# Reading an interface: a nanobody against a Clostridia DUF3846 protein

The target was a DUF3846 domain-containing protein from Clostridia, or possibly a single domain of it. "DUF" marks a domain of unknown function.

Target sequence: MIVLKKEPGKDPVLTDIDNTLEAFQKNVGGYIETVTLTEELMIVCNEEGRIQSLPYNCTVMNADFYGTILIAGIDGDEFTDVPTTTAKFFSKLVQVKGNE

The site combined a greasy surface with an acidic one. Target residues Leu21, Ile32, Met42, Ile74 and Phe79 offered nonpolar surface, while Glu33, Glu47, Asp77 and Glu78 carried negative charge. Exposed backbone around Leu21, Tyr31 and Asp77 offered hydrogen bonds.

The binder was a nanobody, a single antibody domain that usually grips through three loops, CDR1 to CDR3. Residues are numbered sequentially along each chain.

Starting binder sequence: QVQLVESGGGSVQAGGSLRLSCAASGYTDNIYTTGWFRQAPGKEREGVAALRWRDGSTYYADSVKGRFTVSLDNAKNTVYLQMNSLKPEDTALYYCAATKPHFRVNTDPSEYQYWGQGTQVTVSA

Predicted structure:
């Protein structure tokens, strides 16, 4: 499935990953947590990113994220591909505090 | 952090019934998929049943279809496994597990990130 992958200090990139818990966990570096971005998009992040001392990544809608995050599409309740325009959309919402 | 606590295990004779409970705590969005797994001595852990909380979608292993029923009490964040017509082959340590609901409902243990400690079910001939 196609997700938008945002790593600390890097631009977001459309990435093909397996639609499995293992693939999501490998990308975020631990147990996953989800944060609603829109009714069609969801942020997937490390459940304990701040506690595990993962590097600060970015801020989205006043929430800080640590470590690698993914943006996945949502169709009903299930993960699906993101549109190819997702990187441009996300760039309008994301902030990187301290220019990092 | 989700914590899961199983209860309701015990000993029964073949043909009997038990109801297992899986109480979840430590998470506030109240939307999960719960799976029931079992492991008999000397065997691999196997999936038994699963339920997605939001839409009630279920999955059952062929060996338990028609005998076991999974259900949710959303107000208590508790999933039940009603086990009827129990057989000696159902003897195992039973685990509940939970994961985010955004994956297809299944009984693959690798798809579950939170696990309980297990409750023993023993079925005598």
């Amino acid at each position: 499935m196609i997700v938008l992958k945002k790593e600390p200090g890097k631009d977001p990139v459309l990435t093909d990953i397996d639609n499995t818990l293992e693939a999501f966990q490998k990308n975020v570096g631990g147990y996953i947590e989800t944060v609603t971005l829109t009714e069609e998009l969801m942020i997937v992040c490390n459940e304990e990113g701040r506690i595990q001392s993962l590097p600060y990544n970015c801020t989205v809608m006043n929430a800080d994220f640590y470590g690698t995050i993914l943006i996945a599409g949502i169709d009903g309740d299930e993960f699906t591909d993101v549109p190819t325009t997702t990187a441009k959309f996300f760039s309008k919402l994301v902030q990187v505090k301290g220019n990092e | 952090q989700v914590q899961l606590v199983e209860s309701g295990g015990g000993s029964v004779q073949a043909g009997g019934s038990l109801r297992l409970s899986c109480a979840a705590s430590g998470y506030t969005d109240n939307i999960y998929t719960t799976g029931w797994f079992r492991q008999a001595p000397g065997k691999e852990r196997e999936g038994v049943a699963a339920l997605r909380w939001r839409d009630g979608s279920t999955y059952y292993a062929d060996s338990v279809k028609g005998r076991f029923t999974v259900s949710l009490d959303n107000a208590k964040n508790t999933v039940y496994l009603q086990m009827n017509s129990l057989k000696p082959e159902d003897t195992a340590l039973y685990y509940c597990a939970a994961t985010k609901p955004h994956f297809r409902v299944n009984t693959d243990p690798s798809e579950y990130q939170y696990w309980g400690q297990g409750t023993q079910v023993t079925v005598s001939a």

In the starting model, binder Arg52 and Arg54 in CDR2 formed salt bridges with target Glu78 and Asp77. CDR3 supplied the rest: Lys100 paired with Glu33, His102 and Phe103 covered nonpolar surface, and Glu111, Gln113 and Tyr114 bonded along the edge from Leu21 to Glu47. Both the structures and the binding outcomes below were predicted by computation; none was measured.

## 1. Y114F

Tyr114 sat late in CDR3, where it packed against target Tyr31 and Glu47 and hydrogen-bonded to Glu47. The mutation removed only the hydroxyl group. Computed Y114F against the current lead, the starting design: negative for binding. The lead stayed in place. Phe114 kept both packing contacts but lost the hydrogen bond. The backbone of binder Gln1 gained one to Glu47, which evidently did not compensate. The likely reason is that a polar group was missing beside a charged residue.

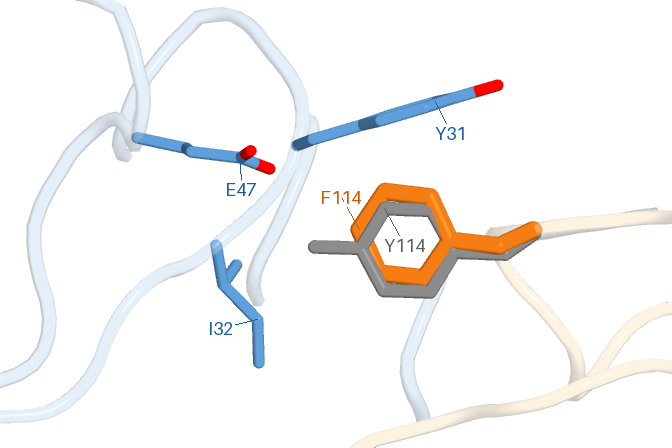
Y114F, with the old side chain in gray, the new one in orange and target residues Tyr31, Ile32 and Glu47 in blue. In every panel, a dashed line is a polar contact in that particular model; only those that persist from model to model count as bonds in the text.

## 2. Y114I

The next candidate changed the same tyrosine, with the same contacts to Tyr31 and Glu47, to a branched aliphatic residue. Taken alone, the Y114I variant was predicted to bind the target far less tightly than the current lead, which was kept. The model gave no reliable placement for the variant, so its contacts cannot be read. Isoleucine has neither an aromatic ring nor a hydrogen-bonding group, and losing both probably hurt.

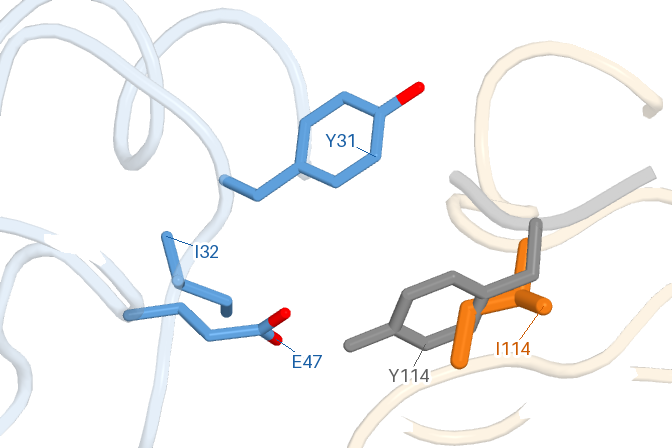
Y114I, shown with target residues Tyr31, Ile32 and Glu47.

## 3. R52K + F103I

Two mutations came together here. Arg52, in CDR2, packed on target Glu78 and formed a salt bridge with it. Phe103, in CDR3, spread over Asn19, Thr20, Leu21, Phe24, Ile32 and Phe79. For the binder carrying R52K + F103I, association with the target was predicted to be favored over the current lead, so the pair was carried forward.

Lys52 kept its positive charge but paired with Asp77 instead of Glu78. Ile103 touched fewer residues, holding on to Leu21, Phe24 and Phe79, and binder Arg104 now packed on Glu78. Both replacements preserved the basic character of the originals, one charged and one nonpolar, which may be why they were accepted. The contacts do not show which mutation brought the gain.

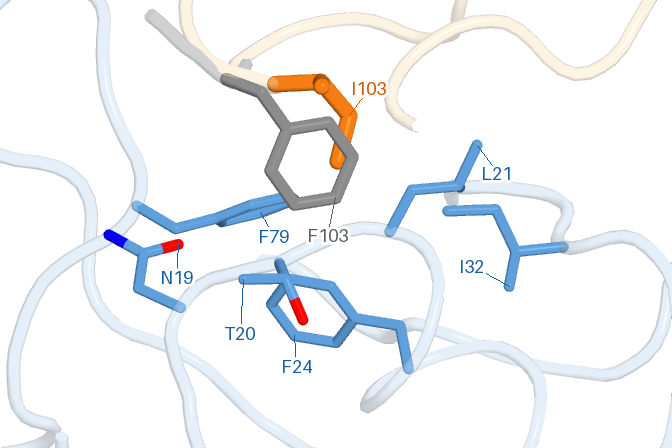
F103I, shown with target residues Asn19, Thr20, Leu21, Phe24, Ile32 and Phe79.

## 4. R104L

Arg104, next to the new Ile103, packed on target Glu78 in the current lead. This mutation replaced its long, charged side chain with a nonpolar one. Of the two, the current lead and the R104L variant, the better predicted binder was the current lead, by a wide margin, and it remained in place. No dependable pose was available for Leu104. The probable problem is charge: leucine offers nothing to attract an acidic residue such as Glu78.

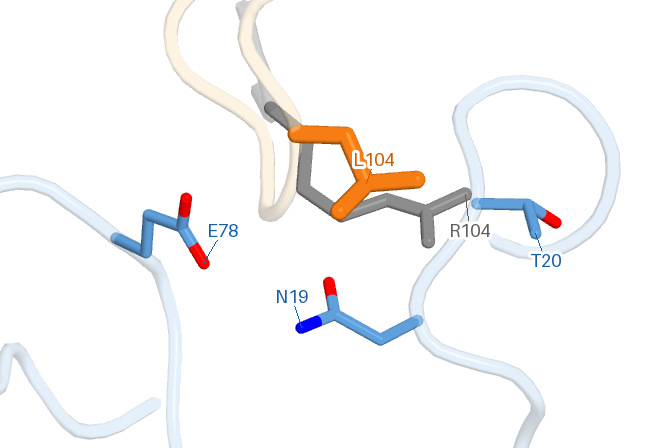
R104L, with the variant laid onto the earlier design's pose and target residues Asn19, Thr20 and Glu78 shown.

## 5. Y32F + Y112S

Tyr32, in CDR1, made no steady contact with the target at this stage, and Tyr112, in CDR3, made only a marginal one with Leu21. The candidate removed a hydroxyl from the first and the whole aromatic ring from the second. With Y32F + Y112S, binding came out far weaker in the prediction than for the current lead, which was retained. The variant's pose was too uncertain to interpret. The earlier contacts were too sparse to explain so large a loss, and the two mutations cannot be separated. One or both tyrosines may have supported the binder's own loops.

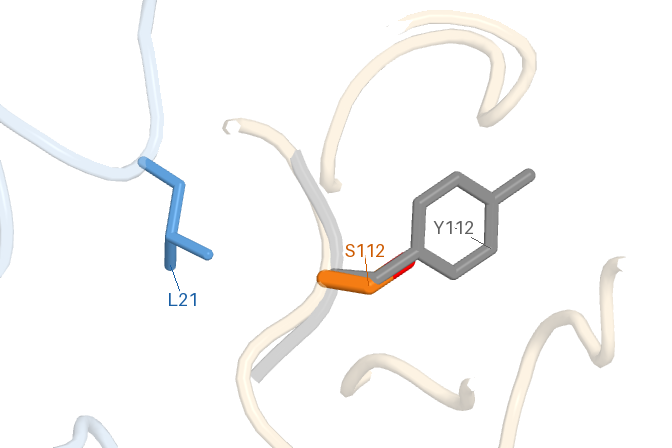
Y112S, shown with target residue Leu21.

## 6. Y32R

This candidate returned to Tyr32, still without a steady target contact, and introduced a positive charge. Computed Y32R against the current lead: negative for binding. The mutation was not kept. Arg32 did reach the target, packing on Asp77 and forming a salt bridge with it. However, binder Arg54 lost its own salt bridge with Asp77, and His102 no longer packed on Met42 or Ile74. The new charge seems to have replaced an existing interaction rather than added to it.

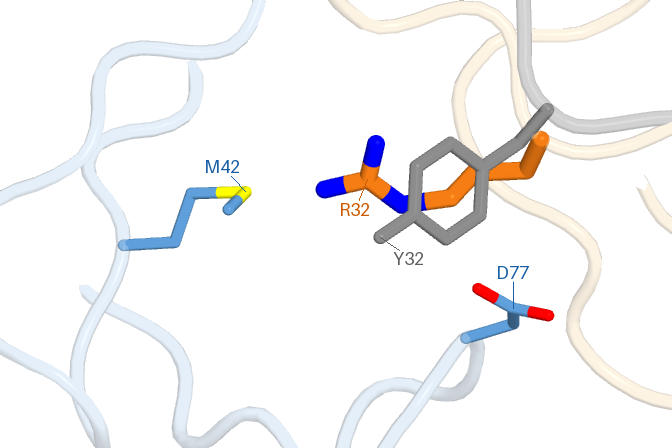
Y32R, shown with target residues Met42 and Asp77.

## 7. K100P

Lys100, near the start of CDR3, packed on target Ile32 and Glu33 and formed a salt bridge with Glu33. Proline would remove the charge and shorten the side chain. Taken alone, the K100P variant was predicted to bind the target more tightly than the current lead, and it became the new lead. Pro100 kept only the packing on Ile32. A nonpolar residue suits that neighbor, but the contacts do not explain why giving up a salt bridge helped. Proline's rigidity may have steadied the loop.

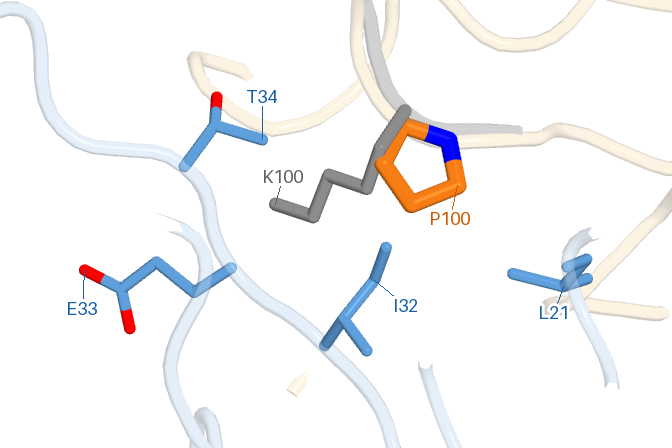
K100P, shown with target residues Leu21, Ile32, Glu33 and Thr34.

## 8. E111Q + Y114H

Glu111 packed on target Thr20, and its side chain hydrogen-bonded to the backbone of Leu21. Tyr114 still packed on Tyr31 and Glu47 and hydrogen-bonded to Glu47. Both changed at once. For the binder carrying E111Q + Y114H, association with the target was predicted to be on par with the current lead, which was left unchanged.

Gln111 kept the bond to Leu21 but lost the packing on Thr20. His114 kept its contact with Tyr31 and its hydrogen bond to Glu47. Binder Arg104 also gained a salt bridge with Glu78. The result probably reflects how much polar bonding survived, though the pair hides any opposing effects.

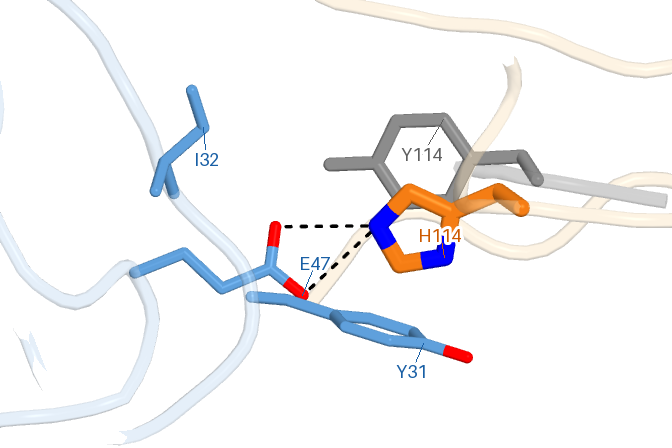
Y114H, shown with target residues Tyr31, Ile32 and Glu47.

## 9. E111N

Here Glu111, with its contacts to Thr20 and the Leu21 backbone, became the shorter, neutral asparagine. Of the two, the current lead and the E111N variant, neither was predicted to be the better binder, and the lead stood. Asn111 made only slight contact with Leu21, and the hydrogen bond disappeared. Elsewhere, Pro100 packed on Leu21 and Arg104 formed a salt bridge with Glu78, while Arg54 lost its salt bridge with Asp77. These gains and losses may have roughly balanced.

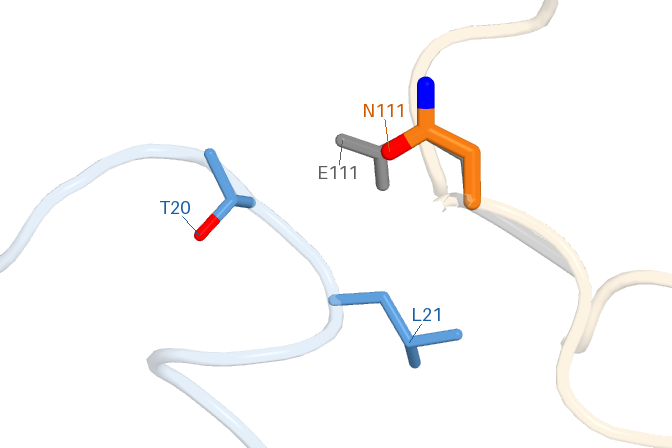
E111N, shown with target residues Thr20 and Leu21.

## 10. N30D

Asn30, in CDR1, packed on target Glu33, and its side chain hydrogen-bonded to the backbone of Ile32 and Thr34. Aspartate is nearly the same size but negatively charged. With N30D, predicted binding came out weaker than for the current lead, and the mutation was dropped. Asp30 kept a bond to the Thr34 backbone and added one to the Thr34 side chain, but lost the one to Ile32. It also sat near Glu47, a like charge. His102 lost its packing on Met42 and Ile74 and its bond to the Asp77 backbone. Repulsion from the acidic surroundings is a plausible cause.

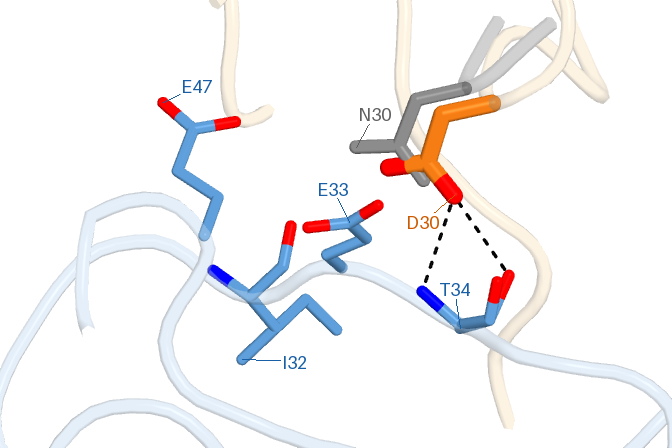
N30D, shown with target residues Ile32, Glu33, Thr34 and Glu47.

## 11. P100A + Y112H

Pro100 packed on target Ile32, and Tyr112 touched Leu21 only lightly. This candidate trimmed the first and made the second smaller and more polar. Computed P100A + Y112H against the current lead: strongly negative for binding. The lead was kept. With no trustworthy pose, the new contacts are unknown. Reduced nonpolar surface may have contributed, but the blame cannot be assigned to either mutation.

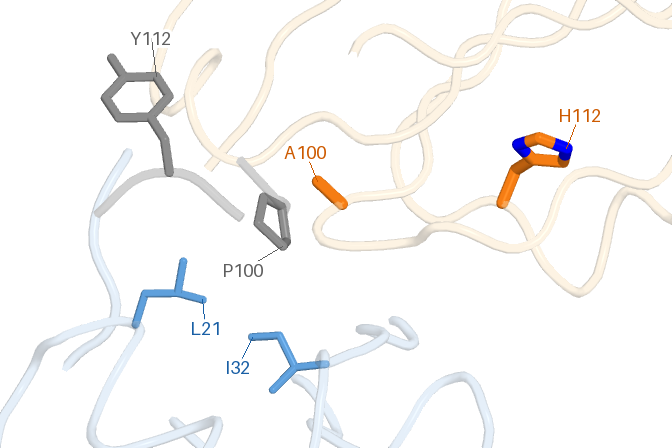
P100A and Y112H, shown with target residues Leu21 and Ile32.

## 12. P101A

Pro101 made only slight contact with target Thr34 and Phe79. Alanine is smaller and leaves the backbone freer. Taken alone, the P101A variant was predicted to bind the target much more tightly than the current lead, and it took over as the new lead.

Ala101 itself made only slight contacts, with Leu21, Ile32 and Phe79. The larger changes were nearby: Tyr32 now hydrogen-bonded to the backbone of Asp77, and Ile103 packed on Thr20 while giving up Leu21 and Phe24. His102 lost Ile74. The gain may have come from the loop resettling, since direct contacts by residue 101 do not account for it.

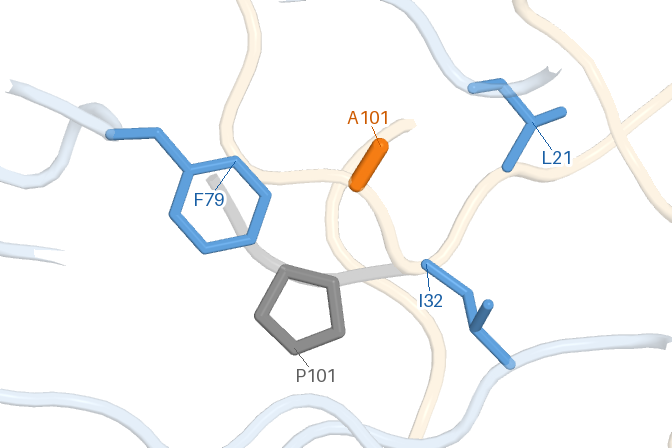
P101A, with the old binder laid onto the new pose and target residues Leu21, Ile32 and Phe79 shown.

## 13. Y32L

In the new lead, Tyr32 packed on target Asp77 and hydrogen-bonded to both its side chain and its backbone. Leucine cannot make such side-chain bonds. For the binder carrying Y32L, association with the target was predicted to be disfavored relative to the current lead, which was retained. Leu32 only grazed Asp77. Lys52 packed on Asp77, and His102 packed on Thr34 and Ile74, but these additions apparently did not make up for the lost polar contacts.

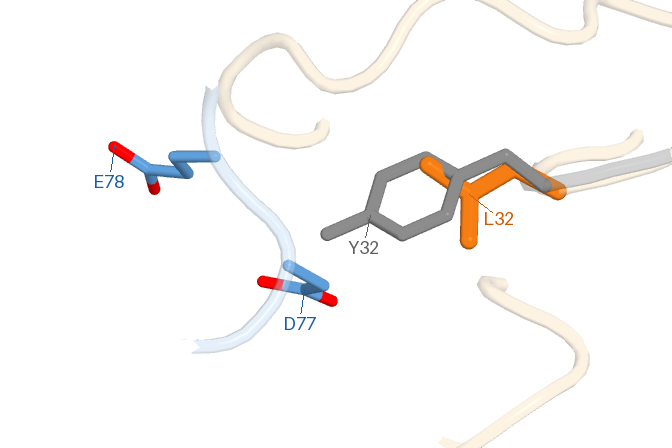
Y32L, shown with target residues Asp77 and Glu78.

## 14. I103L

Ile103 now packed on target Asn19 and Thr20. Leucine has the same size and nonpolar character with a different branching pattern. Of the two, the current lead and the I103L variant, neither was predicted to be the better binder, so the lead did not change. Leu103 kept Asn19 but lost Thr20. The close chemical similarity probably explains the small effect.

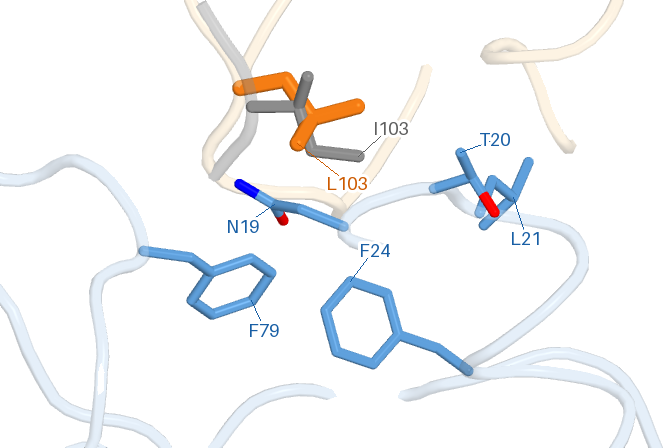
I103L, shown with target residues Asn19, Thr20, Leu21, Phe24 and Phe79.

## 15. E111R

Glu111 again packed on Thr20 and hydrogen-bonded to the Leu21 backbone. This mutation reversed its charge. With E111R, predicted binding came out about equal to that of the current lead, which was kept. Arg111 made only slight contact with Leu21, and the hydrogen bond was gone. The original contacts therefore seem to have contributed little overall.

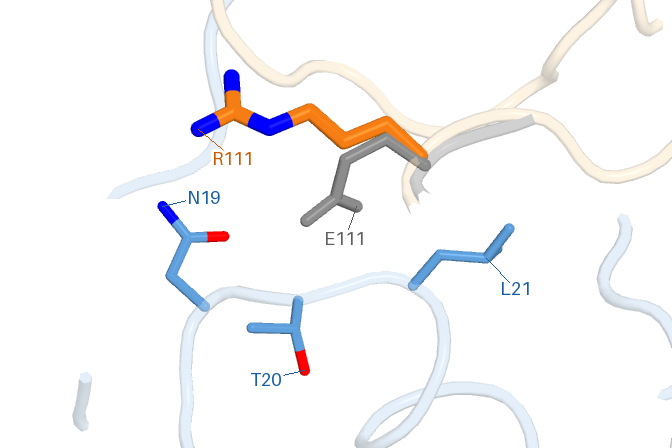
E111R, shown with target residues Asn19, Thr20 and Leu21.

## 16. S110L

Ser110, beside Glu111, made marginal contact with target Leu21. Leucine added nonpolar bulk. Computed S110L against the current lead: flat for binding. The lead stayed as it was. Leu110 touched Leu21 just as lightly, so the added bulk evidently found little target surface to cover.

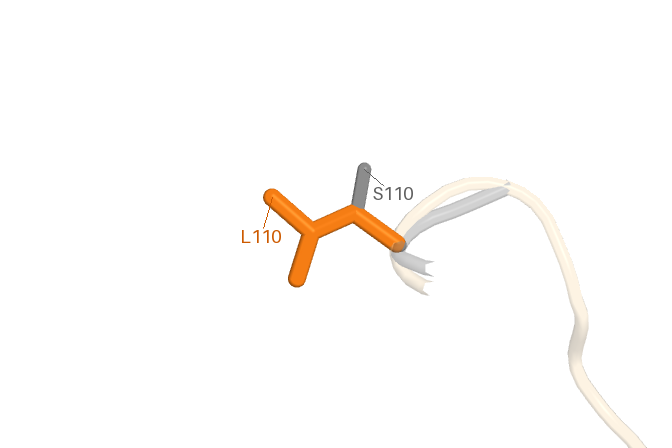
S110L, at a position with no target residue close enough to be drawn.

## The final design and what this target wants

The best design overall was the P101A candidate, which combined R52K, F103I, K100P and P101A. It was predicted to bind far better than the starting design, with a confidently modelled interface.

Final binder sequence: QVQLVESGGGSVQAGGSLRLSCAASGYTDNIYTTGWFRQAPGKEREGVAALKWRDGSTYYADSVKGRFTVSLDNAKNTVYLQMNSLKPEDTALYYCAATPAHIRVNTDPSEYQYWGQGTQVTVSA

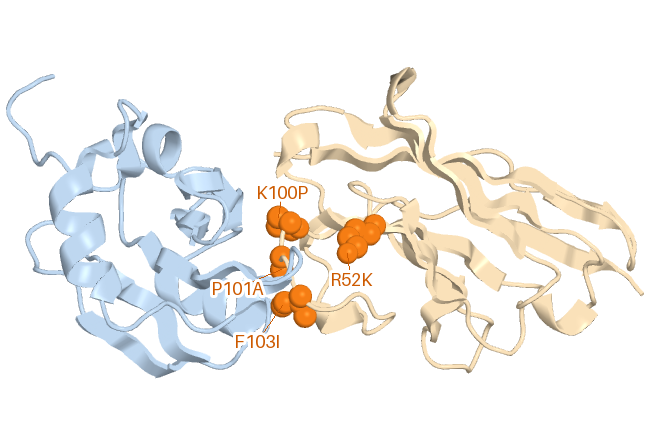
The whole final complex, with the target in pale blue, the binder in pale orange and the side chains that differ from the start as orange spheres.

The predictions favor matching the target's acidic residues selectively. In the final model, Lys52 and Arg54 both paired with Asp77, and arginine at 104 was strongly preferred to leucine. Yet more positive charge was not automatically better: Y32R was predicted to weaken binding, E111R changed little, and K100P helped despite losing a salt bridge. Negative charge at position 30, near Glu33 and Glu47, is best avoided; asparagine was preferred there.

Position 32 favored tyrosine. Arginine and leucine were each predicted to be worse, and phenylalanine was much worse alongside Y112S. Position 114 wanted an aromatic ring that could also hydrogen-bond to Glu47. Tyrosine met that need, and histidine was tolerated alongside E111Q, but phenylalanine and especially isoleucine fell short.

In CDR3, position 100 favored proline over lysine, and position 101 favored alanine over proline. Position 103 accepted isoleucine or leucine equally, though the move away from phenylalanine was tested only with R52K. Tyr112 is best left alone, with some doubt, because both of its changes came with partners. Positions 110 and 111 were tolerant and offered little to gain from the changes tried.

His102 and Gln113 carried much of the modelled interface, with His102 covering Met42 and Phe79 and Gln113 bonding around Tyr31 and Ile32. Neither was mutated, so their importance is inferred from contacts alone.